# Editing a minibinder against an actinomycete SCP orthologue domain-containing protein

The target, a bacterial SCP orthologue domain-containing protein or one domain of it: MARRRIDPGEGERTVAQWQADRASPAEVRTAVRYTLEELAERVPGTSVEVRVPPAGVVQVIEGPRHTRGTPPNVVETDQQTWLRLVTGQLTWAQALATGAVSASGQRADLDAVLPLFVR

The starting 68-residue minibinder: DEALERLENIYAGNYAEEYRTDRAEMLNWLFDEGVSDEDWMAFYDGKMPFETALPYFREFFKWKRANQ

Predicted complex (target, then binder):
Amino acid sequence: MARRRIDPGEGERTVAQWQADRASPAEVRTAVRYTLEELAERVPGTSVEVRVPPAGVVQVIEGPRHTRGTPPNVVETDQQTWLRLVTGQLTWAQALATGAVSASGQRADLDAVLPLFVR
Amino acid sequence: DEALERLENIYAGNYAEEYRTDRAEMLNWLFDEGVSDEDWMAFYDGKMPFETALPYFREFFKWKRANQ
């Protein structure tokens, strides 16, 4: 279960800086980590693993436990794509169609849980 | 030996939920501890030699026990 490590005030600040095109690389990493923590808080579970290197990895969404011998449900994407997804600047369908997100496994679908922050 | 095998399975990160949960927590802990992006990516990609990863695992589980 993911732990919240980023102060929400700091997390919100770094997301705002990224939206203003003013985030430093460290602020981008903080914003990504914070938004992953927010996702895990809103939709807790272990059925889908979301990976956004090098900022973090969370498990989210309730569902059947992954067992040895079955492929895991994994979403992997880069930091900028992730921030666009969570802020509604890019839809899940657009990210899949362009290859900006890699989704493997039958349940690796974040469409119903994104975006997290709407302007 | 069994402890080492467990750590190797966590490092590999494939298939079983208990290993992947610990691996995800470890990756986030490495970020929190200020491990460089280069070392973080080496762990993430499986390119860090296990002997290099082992001290990190020991510190991670020490931290995890202290925070239970």
């Amino acid at each position: 279960m993911a732990r919240r490590r980023i102060d929400p005030g700091e997390g919100e600040r770094t997301v705002a800086q990224w939206q203003a095109d003013r985030a430093s690389p460290a602020e981008v990493r903080t914003a990504v980590r914070y938004t992953l923590e927010e996702l895990a808080e809103r939709v807790p579970g272990t059925s889908v693993e979301v990976r956004v290197p090098p900022a973090g990895v969370v498990q989210v969404i309730e569902g059947p436990r992954h067992t040895r011998g079955t492929p895991p449900n994994v979403v992997e994407t880069d930091q900028q794509t992730w921030l666009r997804l969570v802020t509604g600047q890019l839809t899940w369908a657009q990210a899949l169609a362009t290859g900006a997100v890699s989704a493997s496994g039958q349940r690796a679908d974040l469409d119903a849980v994104l975006p997290l922050f709407v302007r | 030996d069994e402890a080492l095998e467990r750590l190797e399975n966590i490092y590999a990160g494939n298939y079983a939920e208990e290993y992947r949960t610990d691996r995800a927590e470890m990756l986030n802990w490495l970020f929190d501890e200020g491990v460089s992006d280069e070392d973080w990516m080496a762990f993430y990609d499986g390119k860090m030699p296990f002997e290099t990863a082992l001290p990190y695992f020991r510190e991670f589980f020490k931290w995890k026990r202290a925070n239970q």

The target's site combines nonpolar residues (Pro53, Pro54, Ala55, Val57), arginines (Arg5, Arg29, Arg33) and a loop spanning Arg65 to Pro72. The binder meets it mainly with helices 2 and 3 and the loop before them. All structures and outcomes here are computed, not measured. Each round edits the parent, the best binder so far.

1. What do Y19T, E25D, L27F and D32E do together? They are predicted to destabilize the complex greatly. In the parent's helix 2, Leu27 rests on target Val57, and Asp32 forms salt bridges with target Arg5 and Arg33. Larger side chains may fit poorly there, but the variant cannot be placed reliably, leaving the cause open.

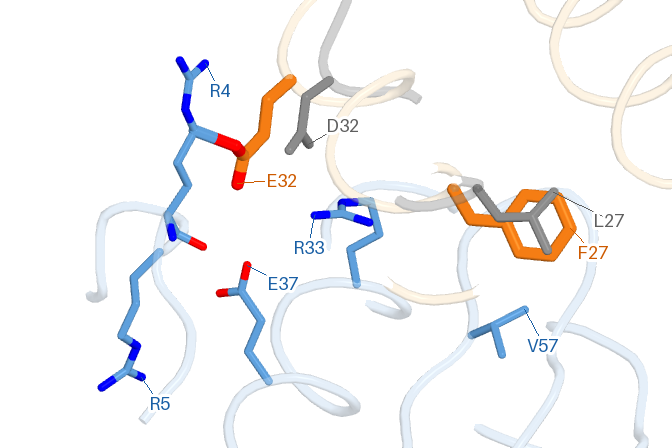
D32E and L27F, old side chains gray and new ones orange, with target residues including Arg5, Arg33 and Val57 in blue. Here and below, any dashes link polar atoms that lie close in one sampled model; the description keeps to bonds found in a majority of the models.

2. How do F31Y, D32N, D37N and Y44H fare? Strong destabilization is predicted. No dependable binding geometry emerges, but the amides remove the charges that paired with target Arg5, Arg29 and Arg33. Histidine may also fall short of target Glu76, the hydrogen-bond partner of binder Tyr44.

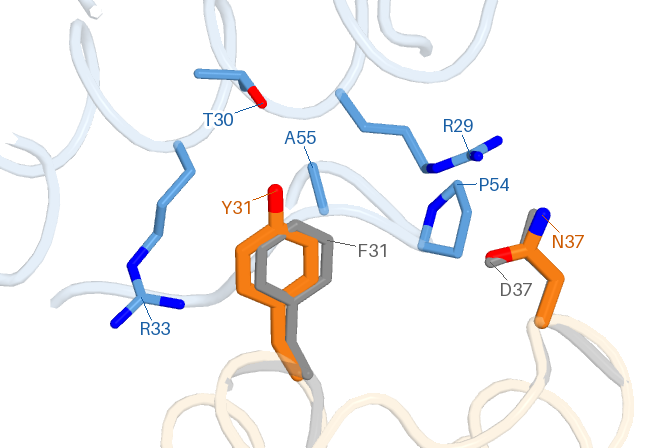
F31Y and D37N laid onto the parent's pose, near target Arg29, Arg33, Pro54 and Ala55.

3. What follows from M26F, D45K and P55K? The set is predicted to stabilize the complex and is carried forward. These positions, in helices 2, 3 and 4, make no lasting target contact before or after. Elsewhere, binder Arg20 gains a hydrogen bond to the backbone of target Thr46, and binder Arg23 pairs with target Glu49, though close to the like charge of target Arg51. The benefit seems indirect, and no single edit can be credited.

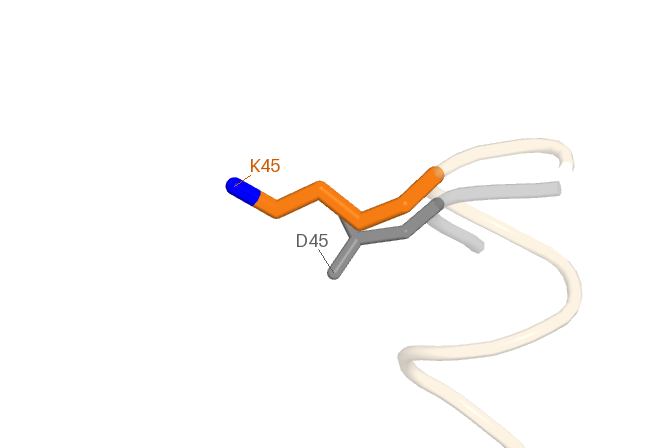
D45K, with no target residue near enough to draw.

4. Does E8K matter? Predicted stability is essentially unchanged, and the parent stays. Neither charge at this helix 1 position engages the target, although binder Met41 loses contact with target Pro54.

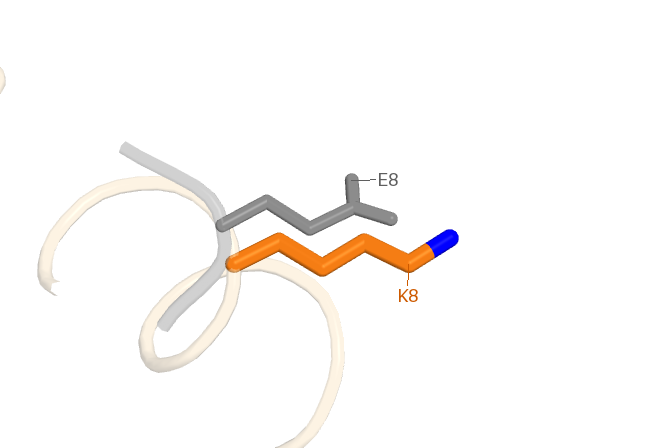
E8K, with no target residue in drawing range.

5. What about R20L, R23D, A24Y and D32W, all in helix 2? The complex is predicted to be far less stable, with no trustworthy placement of the binder. The edits remove the partners of target Thr46, Glu49, Arg5 and Arg33. Binder Asp23 may repel target Glu49, and tyrosine may be too bulky where alanine met target Val57.

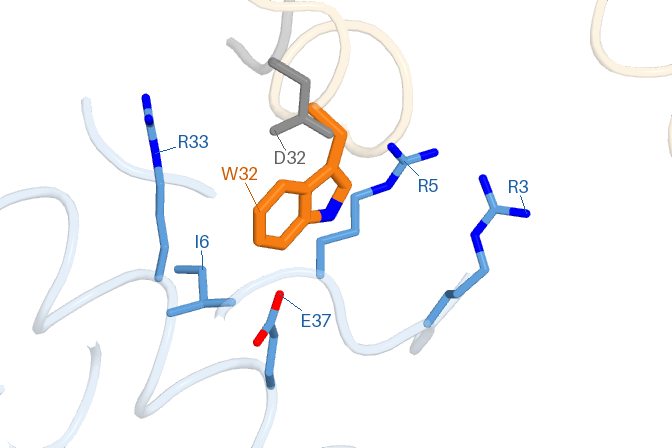
D32W with target residues including Arg5 and Arg33.

6. How does E17Y compare? It leaves predicted stability about level and is not kept. Glutamate, in helix 2, hydrogen-bonds to target Thr46 and pairs with target Arg65. Tyrosine instead lies against that arginine and makes a backbone-to-backbone hydrogen bond with target His66, while binder Asn67 gains a backbone hydrogen bond to target Arg3. Gains and losses plausibly cancel.

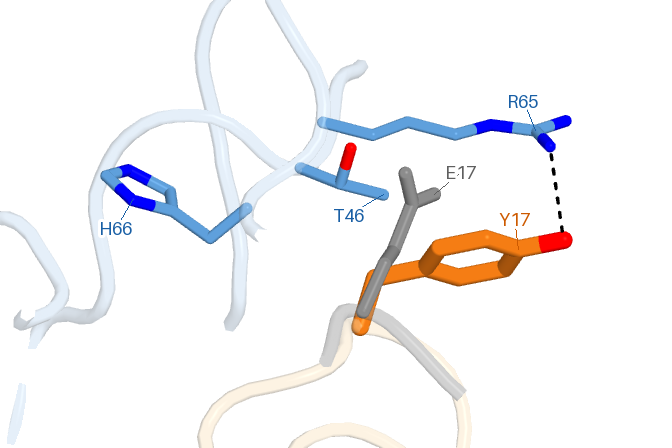
E17Y beside target Thr46, Arg65 and His66.

7. What does F31Y do alone? This edit is predicted to stabilize the complex and joins the parent. Phenylalanine in helix 2 touches target Arg29 and Ala55; tyrosine keeps both and adds target Arg33, which also gains a hydrogen bond from binder Asn28. A ring with a polar tip may suit these arginines, suggesting that round 2's loss involved its other edits.

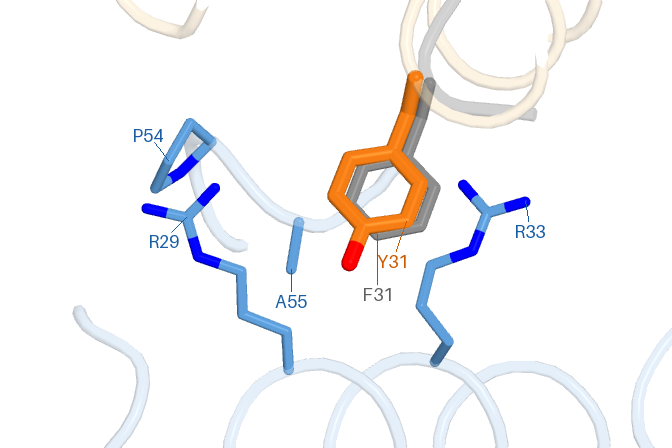
F31Y among target Arg29, Arg33, Pro54 and Ala55.

8. What happens with Y15L, Y31L, Y44T and W63Q? They are predicted to destabilize the complex severely. Binder Tyr15 lies along the target loop from Gly69 to Pro72, which leucine only grazes. Binder Leu31 meets target Pro54 and Ala55 but loses both arginines, and binder Thr44 loses the hydrogen bond to target Glu76. Position 63 is marginal either way. The binder shifts, perhaps because smaller side chains cannot replace the broad rings.

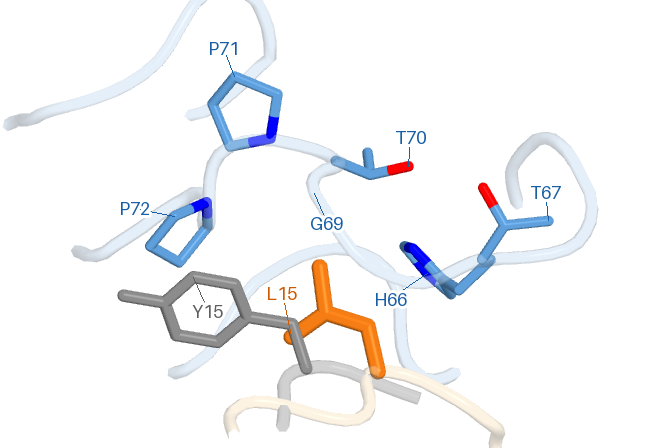
Y15L with target His66, Thr67 and Gly69 through Pro72.

9. Does R65K in the binder's helix 4 change anything? The complex is predicted to be about as stable, so the parent stands. Both side chains are positive and neither holds the target, though binder Glu17 stops packing against the target's own Arg65.

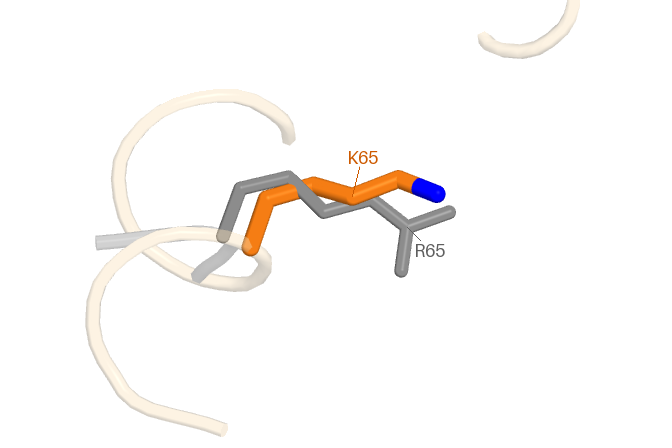
The binder's R65K, with no target residue close enough to show.

10. Where do Y15S, E25R and D32E lead? The prediction is a large destabilization, without a reliable bound arrangement. Serine probably cannot cover the target loop as binder Tyr15 does, and glutamate may misplace the charge facing target Arg5 and Arg33. Binder Glu25 only brushes target Met1, making its replacement a weaker suspect.

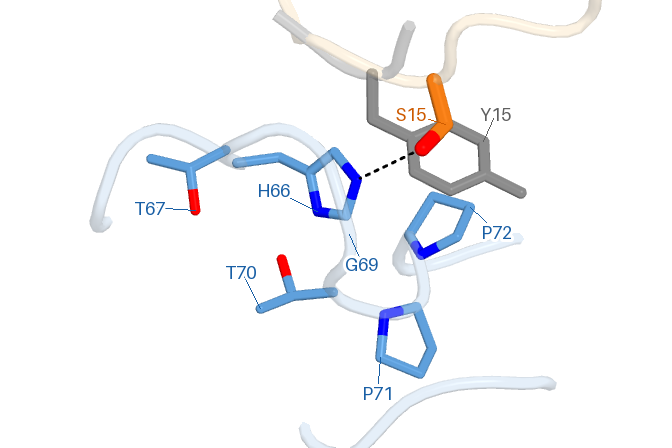
Y15S with the target loop, including Gly69 through Pro72.

11. What is the effect of D39I, A42L, K45D and N67Q? Together they are predicted to destabilize the complex sharply. The three helix 3 positions have no persistent target contact in either design. Binder residue 67 loses a faint touch on target Arg3, and binder Leu27 leaves target Val57. These small changes do not explain so large a loss.

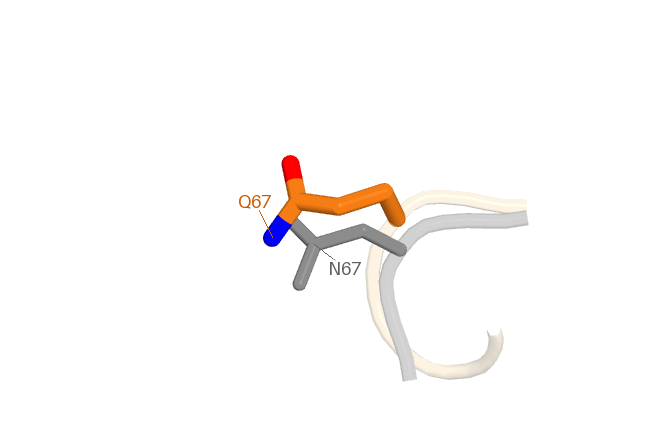
N67Q, with no target residue near enough to appear.

12. How do L4E, E8K and R65K work together? They make little difference to predicted stability and are set aside. All three lie off the interface, in helices 1 and 4, and the only gain is binder Asp32 packing against target Arg5.

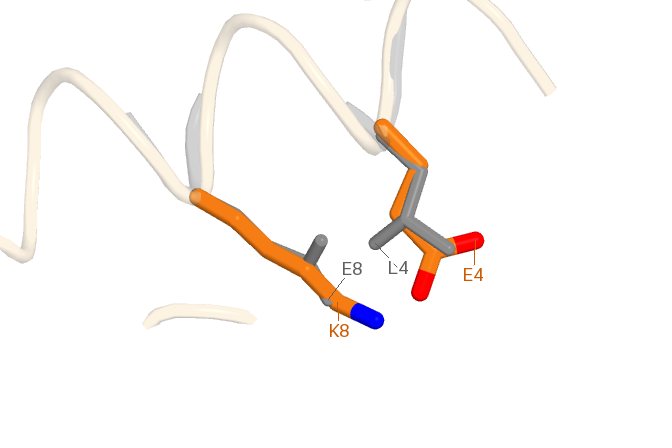
L4E and E8K, with the target beyond drawing range.

13. And L4E and E8K with E33Q and F61Y? This combination is predicted to stabilize the complex and becomes the parent. None of the four engages the target steadily, before or after, while binder Glu17 and Leu27 lose packing against target Arg65 and Val57, respectively. Comparison with round 12 hints at E33Q or F61Y, but the contacts offer no explanation.

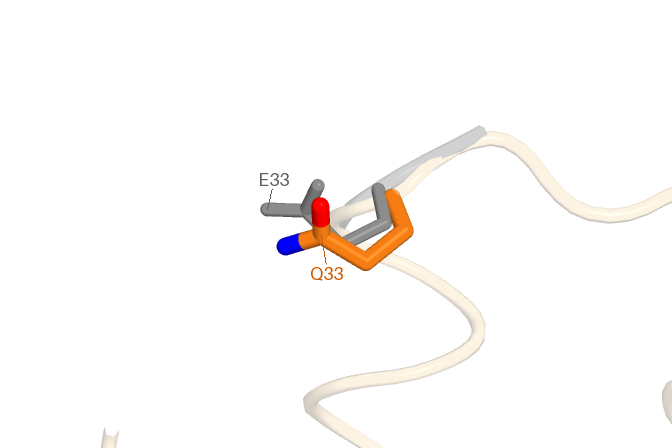
E33Q, with no target residue close enough to draw.

14. What does N14G do? On its own, it is predicted to destabilize the complex greatly. Asparagine in the binder's loop rests against target Arg68, and glycine loses that contact. Glycine's flexibility may also loosen the loop that presents binder Tyr15.

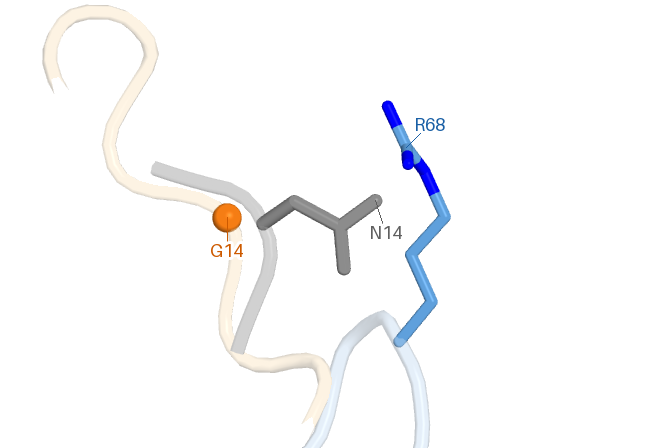
N14G with target Arg68.

15. What comes of Y15P, R23I, Y31N and D37A? A much less stable complex is predicted. Proline gives up tyrosine's broad hold on the target loop, and the salt bridges to target Glu49 and Arg29 disappear. Binder Asn31 still touches target Arg33 and adds hydrogen bonds to the backbone of target Pro54 and Ala55, apparently too little compensation. Binder Asn14 and Glu17 also lose contacts.

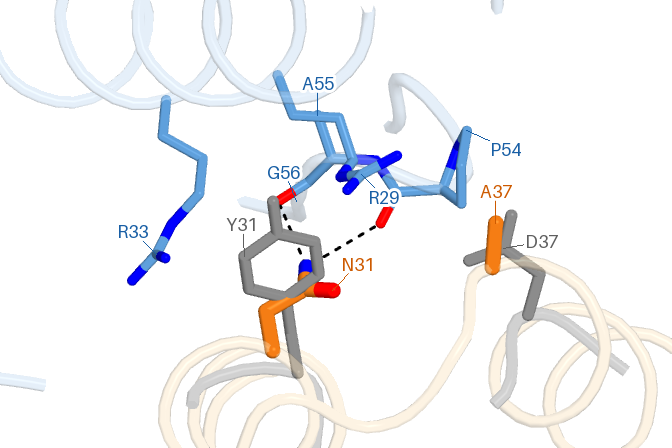
Y31N and D37A near target Arg29, Arg33, Pro54 and Ala55.

16. How do Y31F, Q33K, M41Y and N67Q fare? Predicted stability hardly moves, and the parent is retained. Binder Phe31 trades target Arg33 for Pro54, binder Tyr41 covers target Pro53 and Pro54 as methionine did, and binder position 33 stays off the interface. Polar contacts to target Arg3, Arg33, Thr46 and Arg65 are lost, while binder Leu27 regains target Val57. Given round 7, the other edits may offset a cost of Y31F.

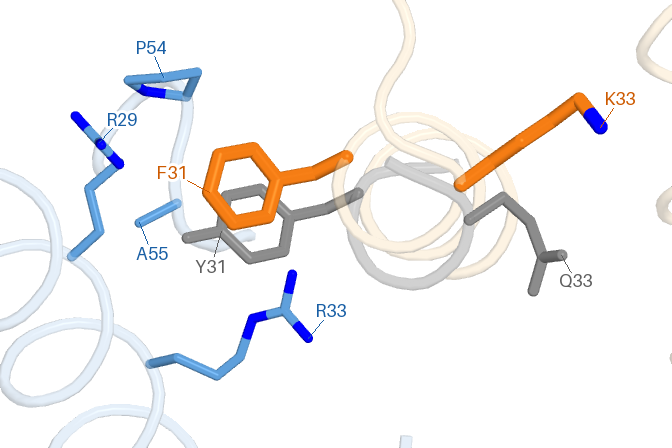
Y31F and Q33K with target Arg29, Arg33, Pro54 and Ala55.

The best design comes from round 13 and is predicted to form a far more stable complex than the start. It carries L4E, E8K, M26F, F31Y, E33Q, D45K, P55K and F61Y: DEAEERLKNIYAGNYAEEYRTDRAEFLNWLYDQGVSDEDWMAFYKGKMPFETALKYFREFYKWKRANQ

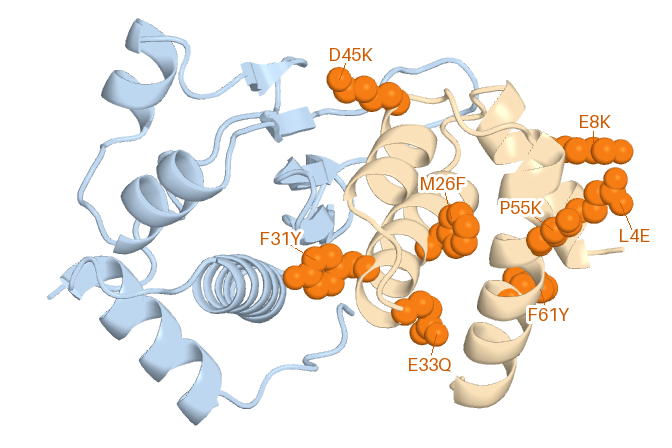
The final complex, target pale blue and binder pale orange, with side chains that differ from the start as orange spheres.

The predictions favor a binder that lays rings across the target's prolines and arginines: Tyr15 on target Gly69 to Pro72, Tyr31 on target Arg29 and Arg33, and Trp40 and Tyr44, alongside Met41, around target Pro53. Single edits support tyrosine over phenylalanine at binder position 31 and asparagine over glycine at 14, while position 17 accepts glutamate or tyrosine.

The favored designs also match charges, with binder Asp32 and Asp37 facing target arginines and binder Arg23 facing target Glu49. They keep a small Ala24 against target Val57 and hydrogen bonds from binder Arg20, Thr21 and Asn28. The predictions argue against glycine at 14 and, on evidence from combined edits only, against shrinking the interface rings, removing those charges or lengthening Asp32. Positions outside the interface also affect predicted stability, so they should not be assumed free to change.